A phenylalanine on a β-strand, beside a lysine-rich helix, marks this site on the target, a small ubiquitin-related modifier 2-like protein from Anacardiaceae. The binder is a nanobody, numbered sequentially along its chain. All structures and outcomes here are computed, not measured.

Target: MNAPIKVIVKNQEGNKLVFQVKRDVKLRKVLNLYCEKQVLQYGTVNFLINGERFDHDLTPNEVKLEEGDEIDALLPANGGGHPS

Starting nanobody: QVQLQESGGGLVMTGGSLRLSCAVSGRTVDRFAMAWFRQAPGKEREFVSGMTWSDGISYSADSVKDRFTISRDKTKNTVYLQMNSLKPEDTAVYYCAANEGKRFTIPESPSEYAYWGQGTQVTVSS

This is the structural model for those sequences.
Amino acid sequence: MNAPIKVIVKNQEGNKLVFQVKRDVKLRKVLNLYCEKQVLQYGTVNFLINGERFDHDLTPNEVKLEEGDEIDALLPANGGGHPS
Amino acid sequence: QVQLQESGGGLVMTGGSLRLSCAVSGRTVDRFAMAWFRQAPGKEREFVSGMTWSDGISYSADSVKDRFTISRDKTKNTVYLQMNSLKPEDTAVYYCAANEGKRFTIPESPSEYAYWGQGTQVTVSS
Repeated sequence: MNAPIKVIVKNQEGNKLVFQVKRDVKLRKVLNLYCEKQVLQYGTVNFLINGERFDHDLTPNEVKLEEGDEIDALLPANGGGHPS
Repeated sequence: QVQLQESGGGLVMTGGSLRLSCAVSGRTVDRFAMAWFRQAPGKEREFVSGMTWSDGISYSADSVKDRFTISRDKTKNTVYLQMNSLKPEDTAVYYCAANEGKRFTIPESPSEYAYWGQGTQVTVSS
């Protein structure tokens, strides 16, 4: 059974959104949902797992995300802070 | 057009569980966001939980995120809301809603949803 896992997206201010995501779903879809909910343009946010960039067309299985793992959402440095 | 029919509501004690069902019929909903809303007496409809039909990505409102889980069964063409650890404040009419939206969206405003079920009453008593 491909049960969903909790994937947490956390911004620099510590605000978290918790998504339920199947391990074979592309992370791009989750990150776009995050941006839509946060009223952010997808391409302006730098997403990191354990401090490293990753290919957004990879799945939780491919980047080895597990239940409750976090993705960091960082605004680009040259744009100043996240307005949230 | 899409038709939605909720079921599974009822009276339950505090701490109990219920599972609501929403039967989906009419056209395919592959590109749809599916959501549950609720409306307590004297209050506006509020978002409870939502998901993308195709990918099954979901999230829930903060007030219920550790207790309620939306899911769906494509074979039965049905959306579910599993409600655990129910509290009196969860008492409301629960509505299933659907919207053929842009990809990667799960709107939280009722005005974004084109299709609605008739609702099912959930009453949580002490």

Each mutant is built on and compared with the template, the best design so far. The first template is the starting nanobody, which has no reliable modelled pose.

## Mutant 1

E108V+S109T is predicted to compromise binding. The pair removes a negative charge from CDR3 and adds two β-branched side chains. Neither design docks convincingly, so contacts cannot explain the drop.

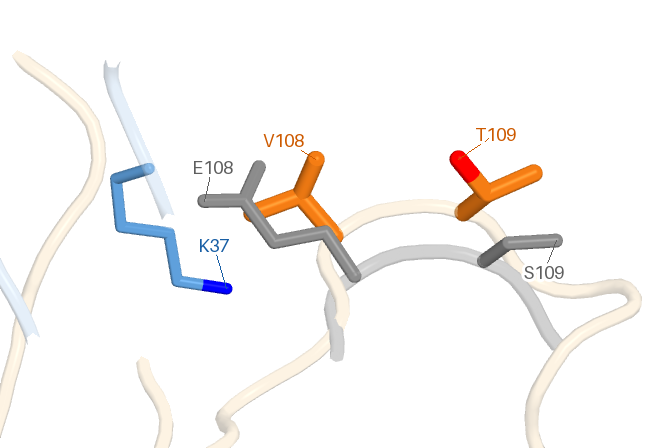
E108V+S109T near target K37, with old side chains gray, new ones orange and target residues blue. In every panel, a dashed line is a polar contact in that particular model; a bond that most other predictions lack is treated as absent in the text.

## Mutant 2

With Y59E+I106F installed, the nanobody is expected to be an inferior binder. CDR2 trades a ring for an acid, and CDR3 gains a ring. The pose remains uncertain and offers no explanation.

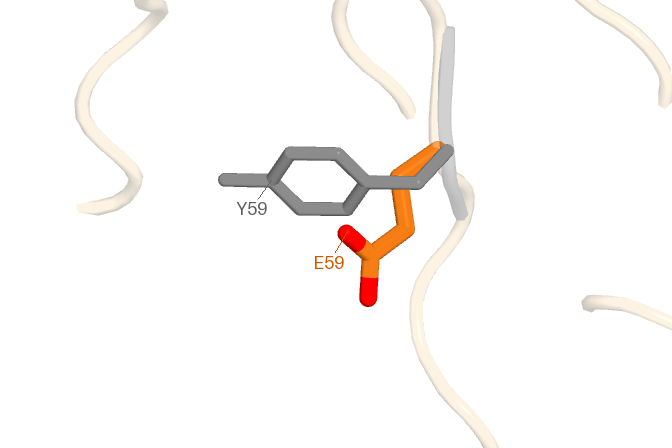
Y59E, with the old binder laid onto the new pose and no target residue close enough to draw.

## Mutant 3

Versus the template, R103S+F104S binds far better in the prediction, and it becomes the new template. A credible pose appears, yet the new CDR3 serines contribute little: S103 has no stable contact, and S104 only grazes target L33. One or both of the bulky originals may have obstructed docking.

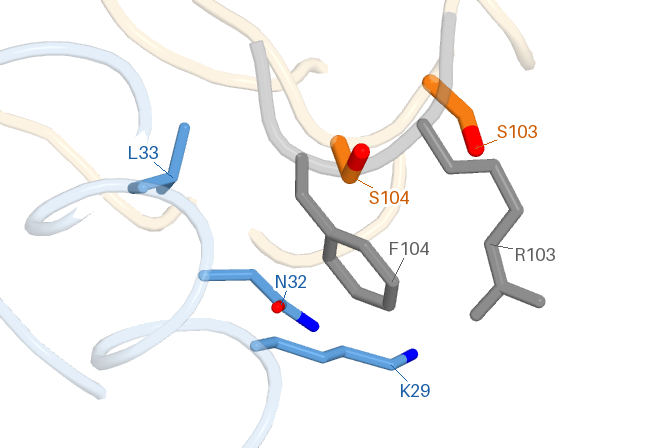
R103S+F104S beside target K29, N32 and L33.

## Mutant 4

The computed effect of Y59K+T105I is strongly unfavorable. In the template, Y59 of CDR2 rests against target F19 and K37, and T105 of CDR3 meets target E36. The mutant has no dependable pose. Plausibly, lysine is a poor neighbor for K37, or isoleucine suits the acidic E36 less well than threonine does.

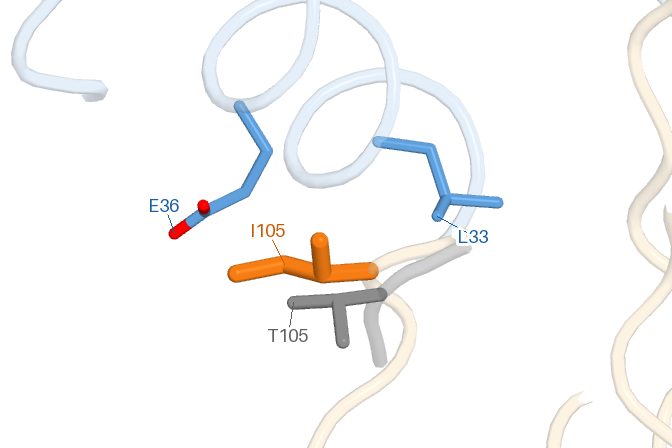
T105I laid onto the earlier pose, with target L33 and E36.

## Mutant 5

F32Y+W53A appears to boost predicted binding greatly and is carried forward as the template. Neither position, in CDR1 and CDR2 respectively, touches the target steadily before or after. The gains lie elsewhere in CDR2: D55 now reaches target V25, I57 reaches F19, and Y59 reaches L17. Removing the tryptophan may let the loop settle closer, though the two mutations are not tested apart.

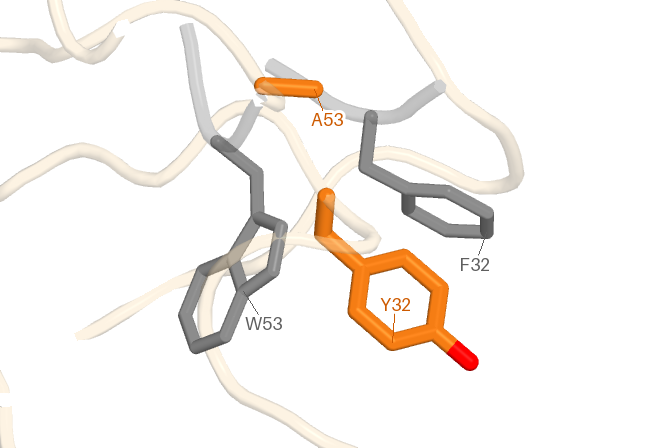
F32Y+W53A, with no target residue close enough to draw.

## Mutant 6

With S54L+S104F installed, the model expects a much weaker binder. Position 54 in CDR2 makes no lasting contact as either residue. The restored F104 packs against target L33, which serine only brushed, but the pose shifts and Y59 loses target L17. The ring may gain its contact at the expense of the overall fit, consistent with mutant 3.

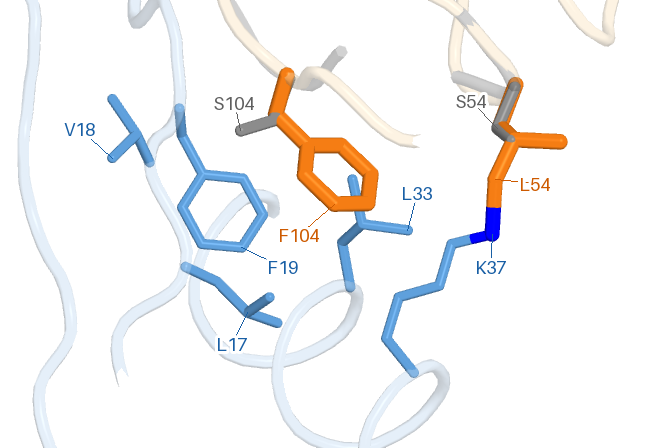
S54L+S104F with target L17, F19, L33 and K37, the old binder laid onto the new pose.

## Mutant 7

Against the template, T52E+I57Y is predicted to bind far worse. In CDR2, T52 lies against target L33, while I57 nestles among target F19, V25, K29, V30 and L33, between strand and helix. The mutant cannot be placed reliably. This largely nonpolar patch may have no room for tyrosine, or little tolerance for an acid.

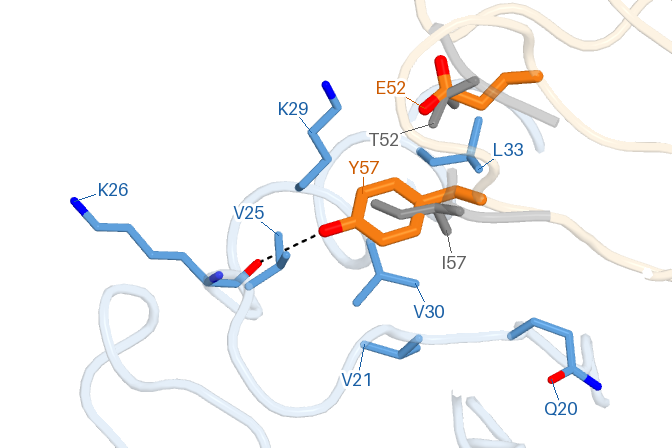
T52E+I57Y with target V25, K29, V30 and L33.

## Mutant 8

The modelled effect of S58D+Y59R is heavily unfavorable, and docking becomes uncertain. The template's S58 forms a backbone-to-backbone hydrogen bond with target Q20, and Y59 covers target L17, F19, L33 and K37. Arginine would bring positive charge to a greasy surface edged by lysine. Aspartate could in principle keep the backbone bond, but may disturb its geometry.

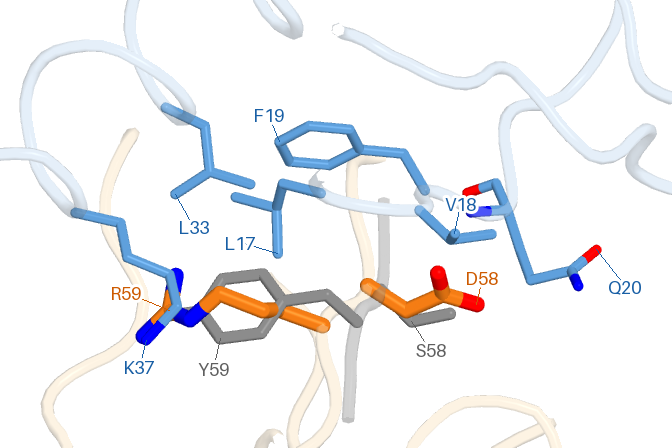
S58D+Y59R laid onto the earlier pose, with target L17, F19, Q20 and K37.

## Mutant 9

T52R+D55S appears to compromise binding severely in the model, leaving no trustworthy pose. The template's D55 packs against target V25 and K29 and forms a salt bridge with the latter, which serine cannot replace. Arginine also puts a long cation where T52 meets target L33. Either could account for the loss.

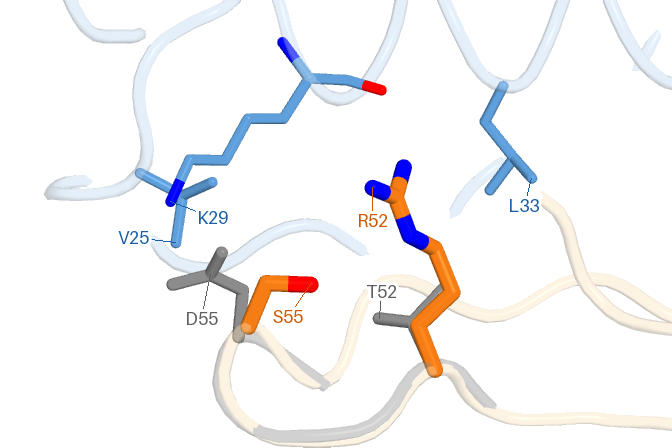
T52R+D55S laid onto the earlier pose, with target V25, K29 and L33.

## Mutant 10

With Y59F+I106F installed, the nanobody is predicted to be a poorer binder. F59 keeps target F19 and K37 but loses L17 and L33. In CDR3, position 106 leaves target L33 for K37, packing against it and hydrogen bonding through the backbone. T105 gains a hydrogen bond to target E36 and E108 packs against K37, while T52 loses L33. The new contacts seem not to repay the lost hydrophobic coverage.

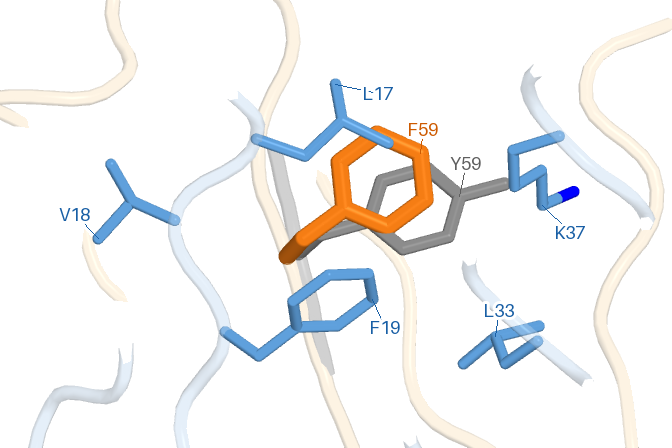
Y59F with target L17, F19, L33 and K37.

## Mutant 11

Relative to the template, D55S+I57Y has far weaker computed binding and no settled pose. It removes the acid paired with target K29 and enlarges the side chain lodged between target F19 and the helix. Both mutations appear in earlier losing pairs, so their shares remain unresolved.

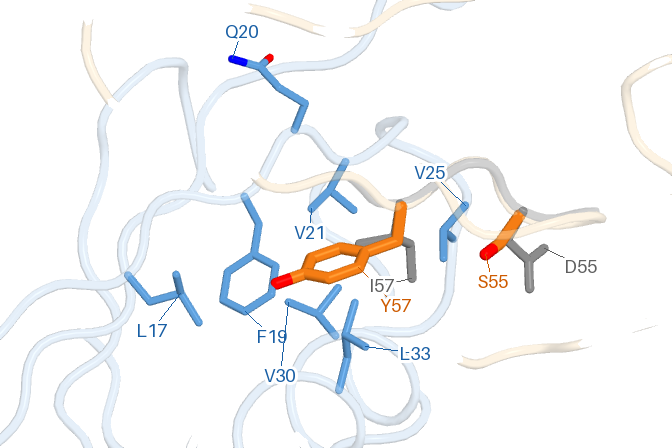
D55S+I57Y laid onto the earlier pose, with target F19, V25, V30 and L33.

## Mutant 12

The predicted effect of I57T+S58G is sharply unfavorable, with no convincing complex. Threonine offers less nonpolar surface than isoleucine to target F19, V30 and L33. Glycine may loosen the stretch of backbone that bonds to target Q20.

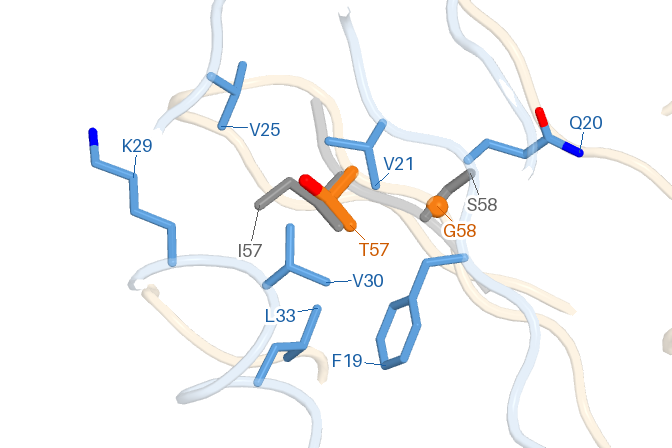
I57T+S58G laid onto the earlier pose, with target F19, Q20, V30 and L33.

## Mutant 13

S58D+E108K is expected to compromise binding badly, and its pose is unreliable. The template's E108 forms a salt bridge with target K37, so lysine would turn attraction into repulsion. S58D again alters the residue bonded to target Q20 and may share the cost.

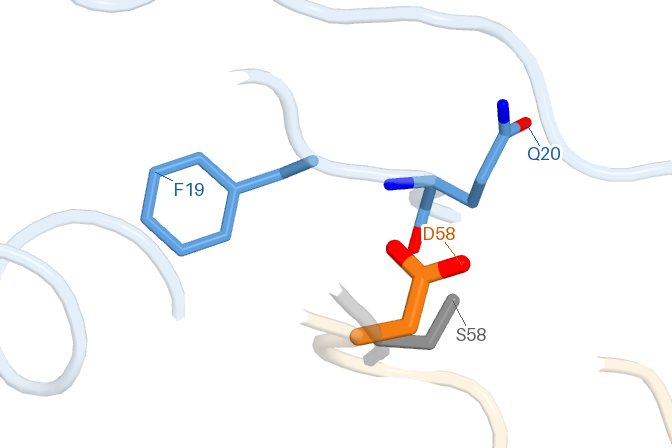
S58D laid onto the earlier pose, with target F19 and Q20.

## Mutant 14

With S58M+Y59L installed, the prediction is an inferior binder. M58 keeps the backbone bond to target Q20 and adds packing against P4 and Q20. L59 holds target F19 and K37 but gives up L17 and L33. As in mutant 10, T52 loses L33 while CDR3 gains contacts with E36 and K37. Both mutants replace Y59, suggesting that tyrosine helps hold the template's arrangement.

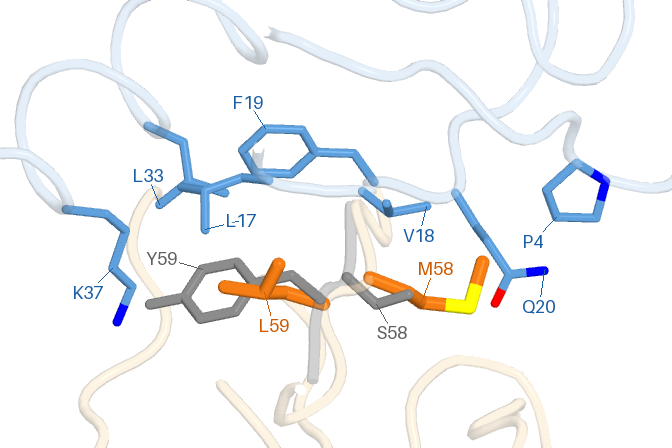
S58M+Y59L with target P4, L17, F19, Q20 and K37.

## Mutant 15

Versus the template, T52P+I57T binds much worse in the model, with no clear docking position. Both original residues touch target L33. Proline may distort CDR2, and threonine again puts a hydroxyl into the hydrophobic patch.

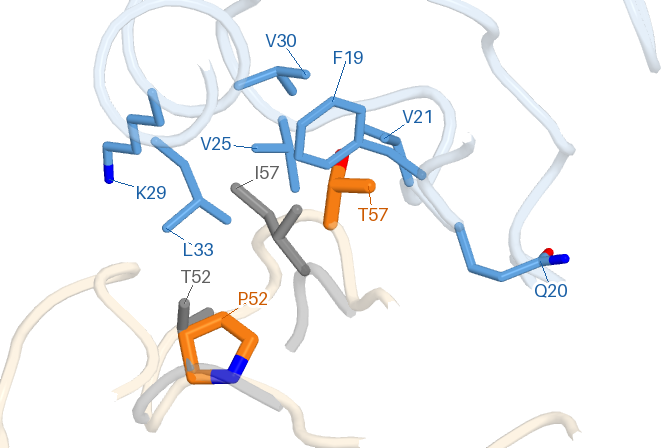
T52P+I57T laid onto the earlier pose, with target F19, V25, V30 and L33.

## Mutant 16

The computed effect of S58T+E108Q is strongly unfavorable, and the pose is again in doubt, although both mutations are conservative. Glutamine lacks the charge that pairs with target K37, while threonine adds a branch beside the backbone bond to target Q20. The charge loss would fit mutant 13, but neither mutation is isolated.

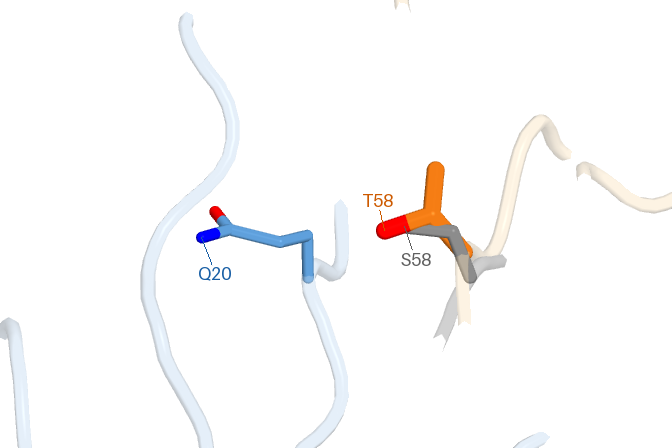
S58T beside target Q20.

## What the target wants

The best design is mutant 5, which carries F32Y+W53A+R103S+F104S. It has a confidently modelled interface and is predicted to bind far better than the starting nanobody.

Final nanobody: QVQLQESGGGLVMTGGSLRLSCAVSGRTVDRYAMAWFRQAPGKEREFVSGMTASDGISYSADSVKDRFTISRDKTKNTVYLQMNSLKPEDTAVYYCAANEGKSSTIPESPSEYAYWGQGTQVTVSS

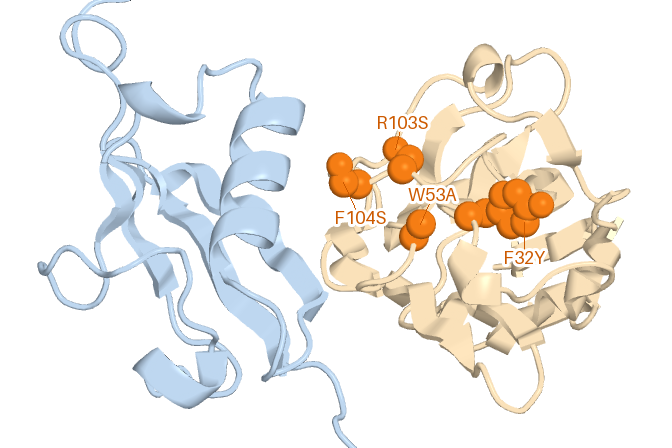
The final complex, with the target pale blue, the binder pale orange and side chains that differ from the start as orange spheres.

The predictions favor an interface led by CDR2: a compact hydrophobic I57 between target F19 and the helix, tyrosine at 59 spanning L17, F19, L33 and K37, and a small T52 against L33. S58 bonds through its backbone to target Q20, which framework T69 also touches. Acids at binder positions 55 and 108 pair with target K29 and K37, while T105 and I106 rest on E36 and L33.

The predictions also favor small side chains at binder positions 53, 103 and 104, although these make little or no contact. They disfavor charge at 52 or 59, a larger or more polar residue at 57, and loss of either acid. Since every mutation comes in a pair, these preferences for single positions remain inferences.